# Recognizing the helical face of a BadM/Rrf2 family regulator

How can a small protein grip a surface that offers long stretches of hydrocarbon and few charges? The site on this BadM/Rrf2 family transcriptional regulator posed that problem. Its helices displayed mostly nonpolar side chains, interspersed with serines and amides, while an aspartate, a lysine and an arginine lay near the C-terminus.

Target sequence: MASAIQILCFIAYVDEQSTHSEAIAKSLKTNPVVVRKLLKLMEQQGLVYLRQGRNGGVELAHDVENITLAQVYQALETEQGLFSLREQNNERCPVARSMKGSLDPIFDAANSAVIASLGQTTLADLLNKVR

The binder was a 71-residue miniprotein that laid two helices across this surface.

Starting binder: SDDEDDANLSEAMRALKRFMKQLVRDFKRFVERQLAKMAKQGASKAQLAYLKRVAAGILAYMAELYNFFAN

All structures and outcomes were computed rather than measured, with binding judged by scoring each modelled interface. Each mutant was made from, and compared with, the best design up to that point, called the parent.

## Beside the target's Met99 and Ser102

Swapping leucine 51 to tryptophan, in the binder's second helix, reduced predicted binding. The leucine had rested against the target's Met99 and Ser102. The mutant could not be placed reliably on the target, so its contacts were unknown, although the indole ring may have been too bulky for the site. Leu51 stayed.

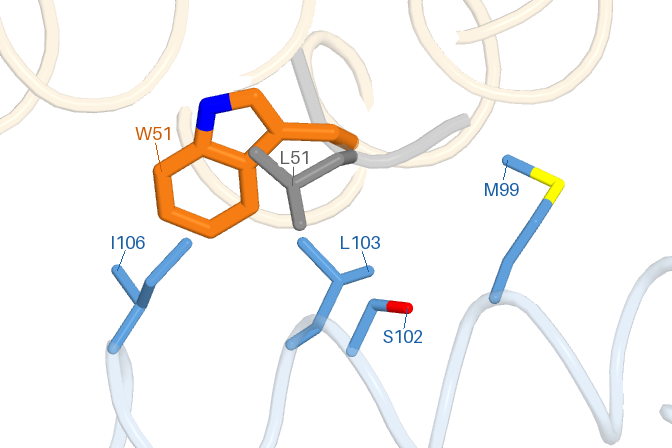
Leucine 51 (gray) to tryptophan (orange), with the target's Met99, Ser102, Leu103 and Ile106 in blue. The close-ups each come from a single predicted structure, whose polar contacts are dashed; the description keeps to bonds found in a majority of the models.

## The first helix along the target's C-terminal helices

Changing phenylalanine 19 to asparagine improved predicted binding. The ring had lain on the target's Ser117, which the asparagine only grazed. Elsewhere, binder Gln47 gained a hydrogen bond to target Ser98, and binder Phe69 reached target Leu126. A small amide may have suited this partly polar patch better, or let the helices settle differently. This mutant became the parent.

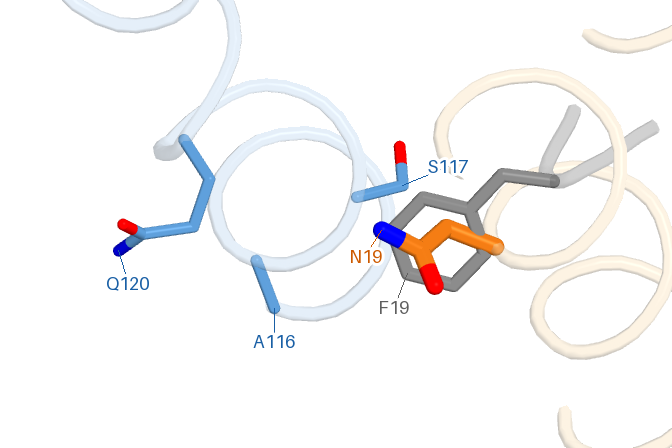
Phenylalanine 19 to asparagine, near the target's Ala116, Ser117 and Gln120.

The swap of alanine 15 to arginine, one turn away, was superior by the score and was also kept. Alanine had made no lasting contact, whereas arginine just reached the target's Gln120. A long polar side chain plausibly suited that neighbor, though so light a touch did not fully explain the gain.

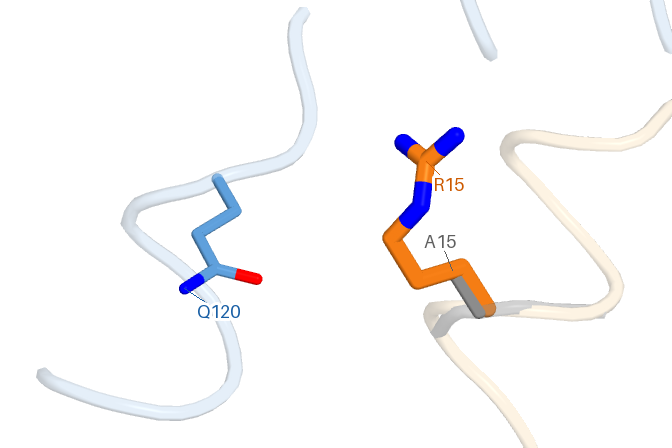
Alanine 15 to arginine, beside the target's Gln120.

With alanine 12 to threonine, predicted affinity decreased. Alanine had sat against the target's Asp125, but threonine found no stable partner, and binder Leu16 lost its contact with target Thr121. The branched side chain may have kept the helices from approaching closely. Ala12 was retained.

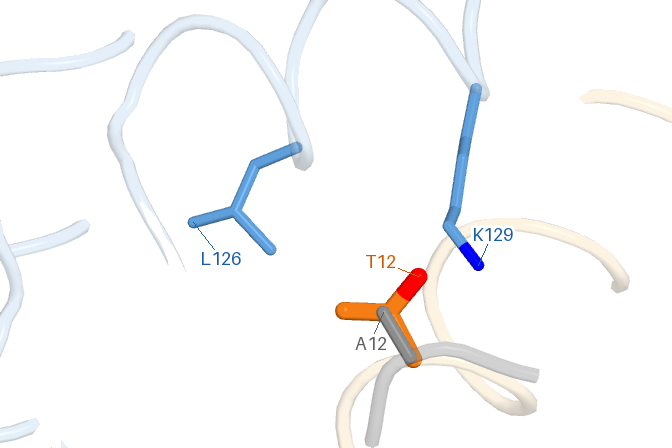
Alanine 12 to threonine, with the old binder superimposed on the new pose and the target's Leu126 and Lys129 shown.

## The nonpolar center

The mutant carrying leucine 65 to isoleucine, in the second helix, was inferior by the score. Leucine had packed against the target's Met1 and Val114, while isoleucine merely brushed these and Tyr73. Since the two side chains are isomers, the position of the branch probably mattered more than volume.

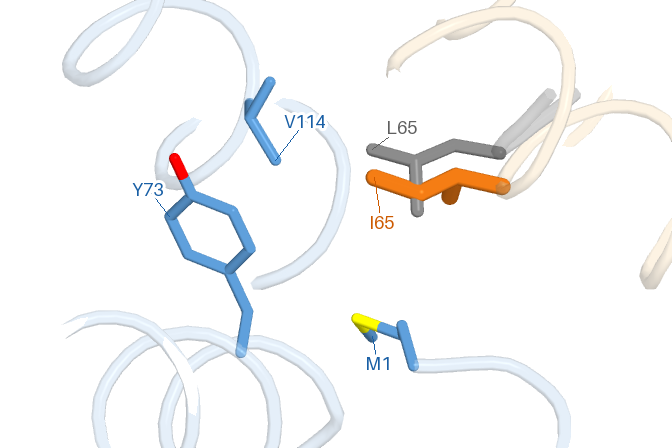
Leucine 65 to isoleucine, among the target's Met1, Tyr73 and Val114.

Swapping leucine 65 to phenylalanine also reduced predicted binding. The ring kept both of leucine's partners and added the target's Leu118, and binder Leu9 met target Asn128. The contacts therefore did not explain the loss. Taken together, the two mutants suggested a preference for the shape of leucine, which remained.

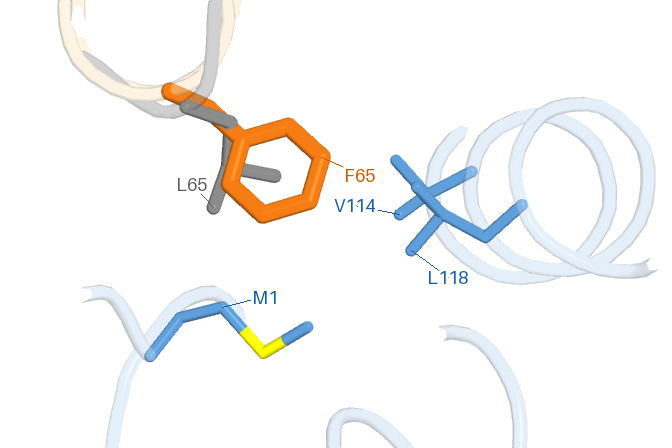
Leucine 65 to phenylalanine, among the target's Met1, Val114 and Leu118.

On the first helix, changing phenylalanine 27 to leucine decreased predicted affinity sharply. The ring had spanned the target's Ile106 and Ala110, but leucine reached only Ala110. Binder Ile58 also lost target Ala110, and binder Phe69 lost target Leu126. The broad ring, which was kept, apparently covered two helical turns and supported packing beyond them.

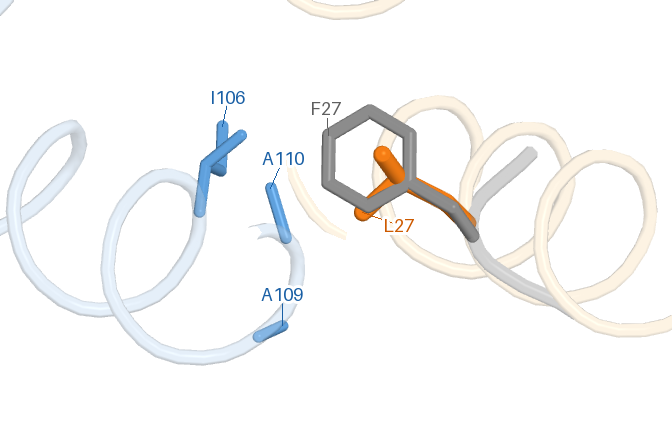
Phenylalanine 27 to leucine, facing the target's Ile106, Ala109 and Ala110.

## The end of the second helix and the target's termini

Predicted affinity increased with alanine 70 to isoleucine. Alanine had no regular partner, and isoleucine made only glancing contact with the target's Lys129. However, binder Arg15 now packed against target Gln120 and formed a salt bridge with Asp125, while binder Phe69 gained target Met1. The benefit may thus have been indirect, through the seating of the binder. Ile70 joined Asn19 and Arg15 in the parent.

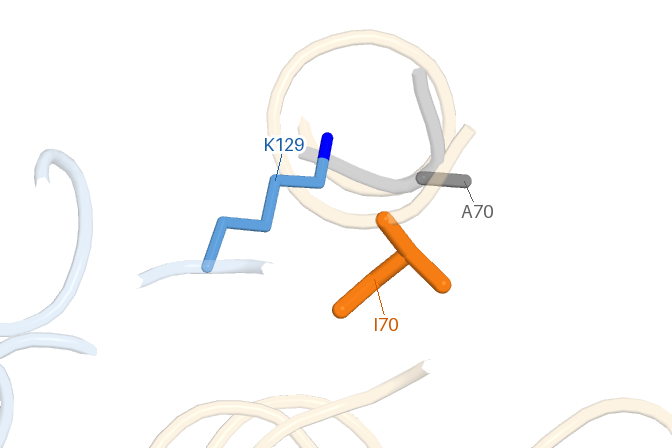
Alanine 70 to isoleucine, beside the target's Lys129.

The swap of phenylalanine 68 to tyrosine was inferior by the score and was dropped. Phenylalanine had covered the target's Ala2, Ile5 and Gln6. Tyrosine kept the first two and hydrogen-bonded to the Ala2 backbone, but lost Gln6, and the salt bridge from binder Arg15 disappeared. The new bond may not have repaid the cost of stripping water from the hydroxyl.

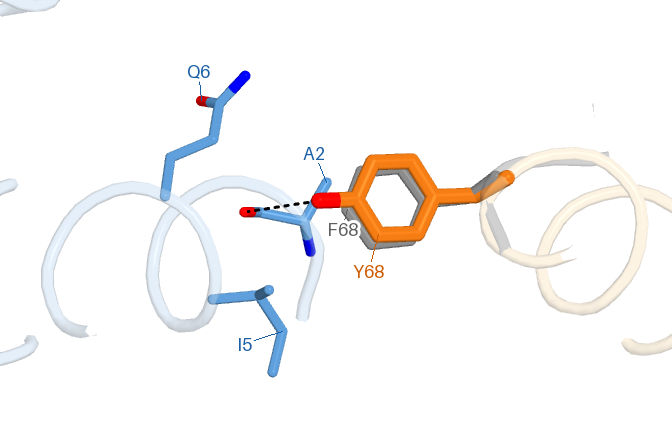
Phenylalanine 68 to tyrosine, against the target's Ala2, Ile5 and Gln6.

## The packing faces of both helices

Changing isoleucine 58 to phenylalanine, midway along the second helix, reduced predicted binding. Isoleucine had nestled among the target's Leu82, Phe107 and Ala110, and the ring exchanged Phe107 for Val114. Binder Met38 shifted from target Ser102 to Met99, binder Leu51 lost that methionine, and binder Met62 gained target Val114. The Arg15 salt bridge to the target also lapsed. The larger side chain seemed to disturb the surrounding fit, and it was not adopted.

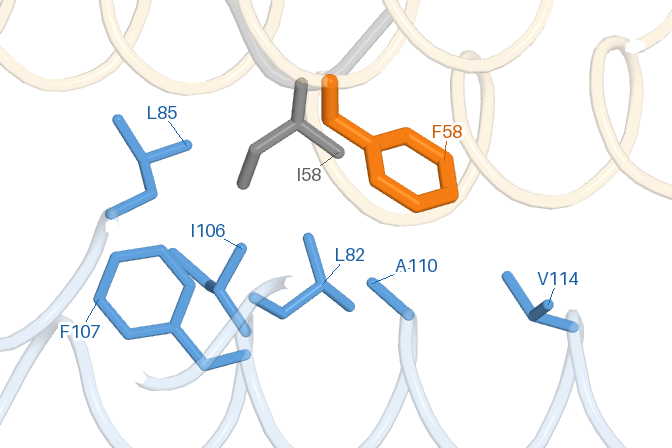
Isoleucine 58 to phenylalanine, with target residues including Leu82, Phe107, Ala110 and Val114.

With leucine 16 to histidine, in the first helix, predicted binding was greatly reduced. Leucine had packed against the target's Thr121, whereas histidine hydrogen-bonded to it and leaned on Ser117. Although some contacts formed elsewhere, the backbone hydrogen bond between binder Ser10 and target Lys129 vanished, as did the packing of binder Arg15 on target Gln120. A polar ring appeared to be a poor substitute for aliphatic packing, and Leu16 stayed.

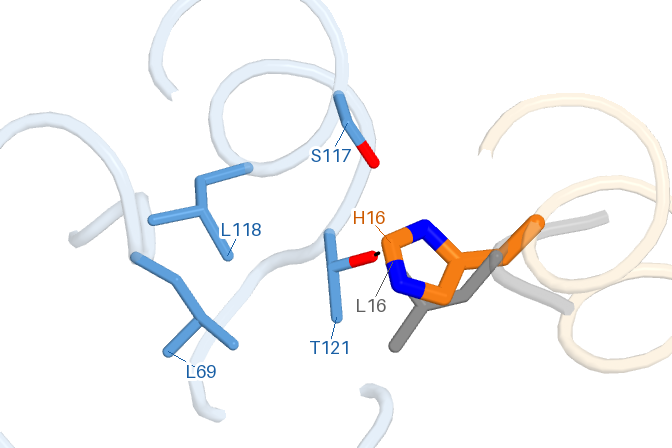
Leucine 16 to histidine, near the target's Leu69, Ser117, Leu118 and Thr121.

The mutant with isoleucine 58 to methionine was inferior by the score. Methionine held the target's Leu82 and Phe107 but traded Ala110 for Ile106. Binder Met38 and Met62 again gained target Met99 and Val114, while binder Arg15 lost its salt bridge and Asn19 its hydrogen bond to target Gln120. Both replacements at position 58 were longer than isoleucine, suggesting that its compact, branched form fitted best. The parent stood.

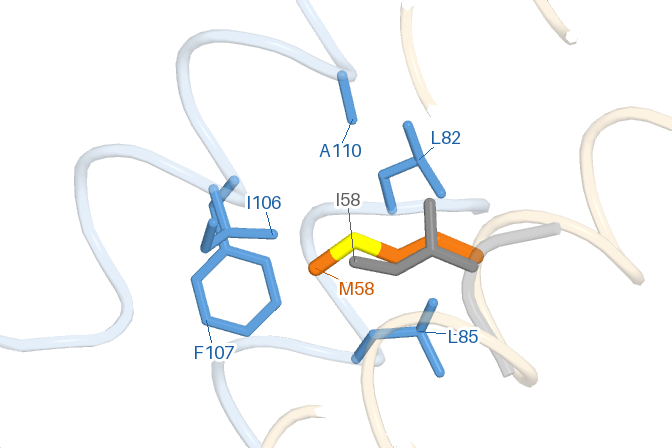
Isoleucine 58 to methionine, with target residues including Leu82, Ile106, Phe107 and Ala110.

Swapping phenylalanine 30 to tyrosine, in the first helix, left predicted binding essentially unchanged, and phenylalanine was kept. The new ring stayed on the target's Ile106 and Ala109 but left Pro105. Binder Met38 lost target Ser102, and binder Arg15 lost its salt bridge. Loss of that bridge alone was therefore unlikely to explain the earlier declines.

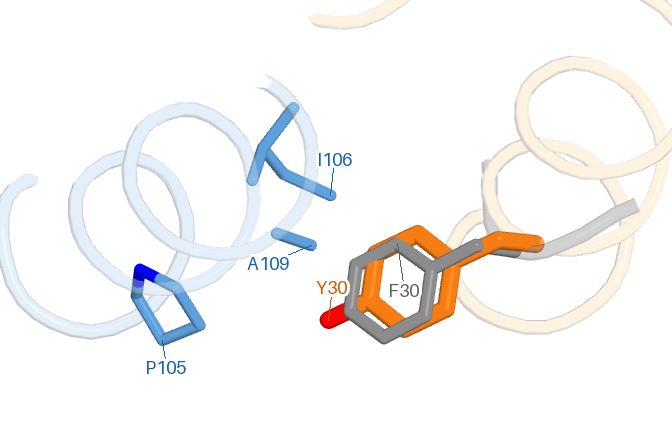
Phenylalanine 30 to tyrosine, over the target's Pro105, Ile106 and Ala109.

## The target's basic tail

The swap of asparagine 8 to glutamate, in the loop before the first helix, was about equal by the score and was not carried forward. Both side chains only skimmed the target's Lys129, Val130 and Arg131. The added carboxylate formed no salt bridge, perhaps because it remained in solvent, and the bridge from binder Arg15 was again absent.

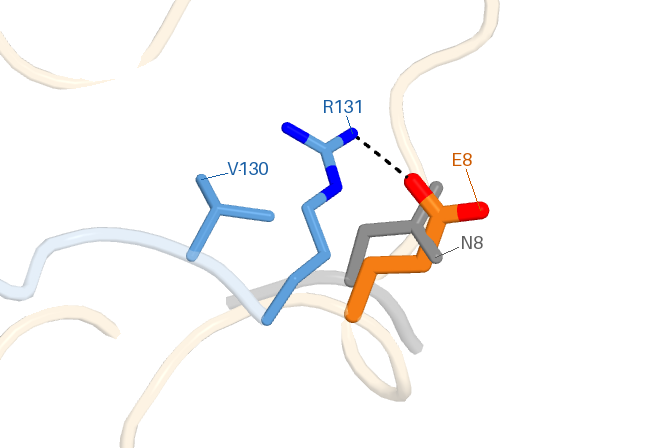
Asparagine 8 to glutamate, near the target's Val130 and Arg131.

Changing arginine 14 to aspartate caused a large decrease in predicted affinity. The arginine had lain close to the target's Arg131, a nominally repulsive pairing, yet aspartate made no persistent contact. Binder Ser10 lost its backbone bond to target Lys129, and binder Met13 came away from target Leu126 and Lys129. Aspartate generally favors helices less than arginine does and may have unsettled this segment. Arg14 remained.

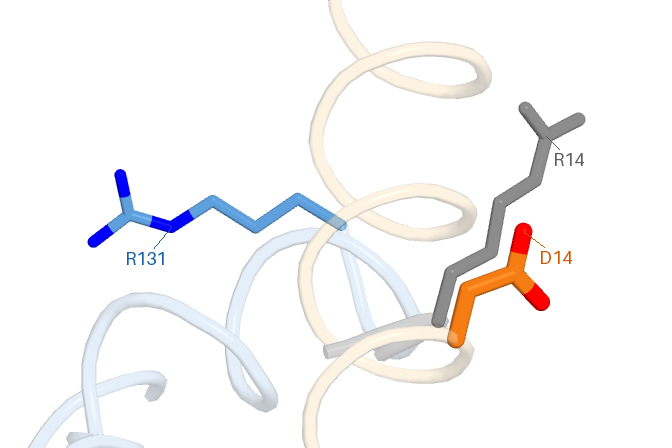
Arginine 14 to aspartate, beside the target's Arg131.

## The second helix near the target's Phe107 and Leu82

The mutant bearing valine 54 to leucine was far inferior by the score. Both residues packed against the target's Leu103 and Phe107. Around them, target Met99 lost binder Leu51 and gained binder Met38, and binder Tyr50 reached target Cys93. Farther off, binder Arg14 moved away from target Arg131. These shifts did not readily explain so large a loss, although the extra carbon may have crowded a snug site. Val54 was retained.

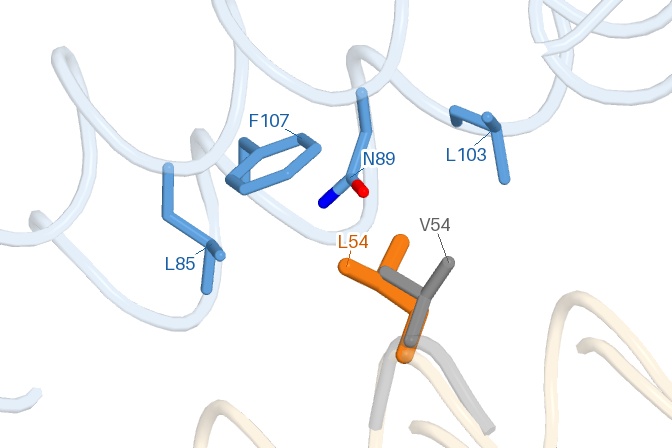
Valine 54 to leucine, among the target's Leu85, Asn89, Leu103 and Phe107.

Swapping tyrosine 61 to alanine strongly reduced predicted binding. Tyrosine had lain across the target's Tyr73, Gly81 and Leu82 and hydrogen-bonded to Gln80. Alanine kept only Leu82, and the binder's Arg15 salt bridge was lost as well. The ring and its hydroxyl were removed together, so their contributions could not be separated. Tyr61 stayed.

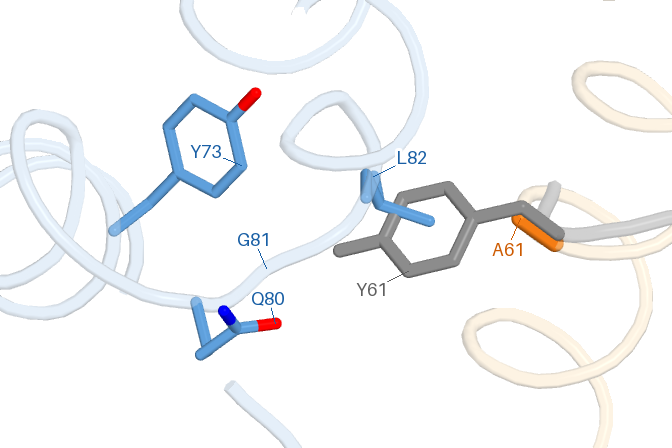
Tyrosine 61 to alanine, with the target's Tyr73, Gln80, Gly81 and Leu82.

## The interface as a whole

The best design combined phenylalanine 19 to asparagine, alanine 15 to arginine and alanine 70 to isoleucine. It was far superior to the start by the score, and its interface was predicted with confidence.

Final binder: SDDEDDANLSEAMRRLKRNMKQLVRDFKRFVERQLAKMAKQGASKAQLAYLKRVAAGILAYMAELYNFFIN

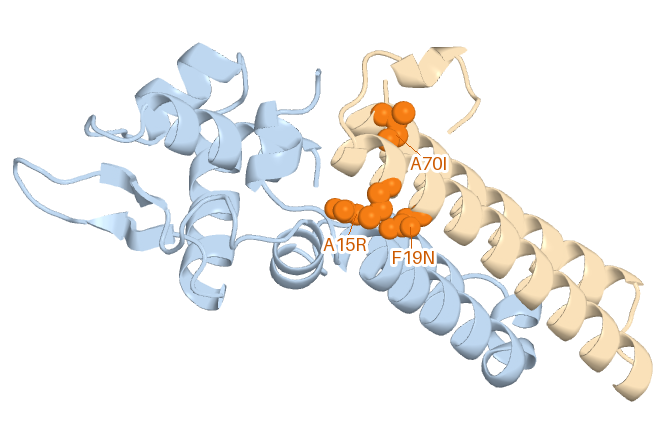
The final complex, with the target in pale blue, the binder in pale orange and the side chains that differ from the start as orange spheres.

The predictions favored a binder whose interface was carried by closely fitted hydrophobic side chains: aromatic rings at 27 and 61, leucines at 16 and 65, and compact, branched residues at 54 and 58. Leucine was preferred to tryptophan at 51 and phenylalanine to tyrosine at 68, whereas position 30 accepted either phenylalanine or tyrosine. Binder Tyr50 and Phe69 made broad contacts but were not varied. Toward the target's C-terminus, the models favored a small alanine at binder position 12, arginines at 14 and 15, an amide at 19 and isoleucine at 70.

The predictions argued against lengthening the side chains at 51, 54, 58 and 65, removing the rings at 27 and 61, or placing a polar ring at 16. They also cautioned against assuming that an extra hydrogen bond or a complementary charge would help, since neither reliably made up for lost packing.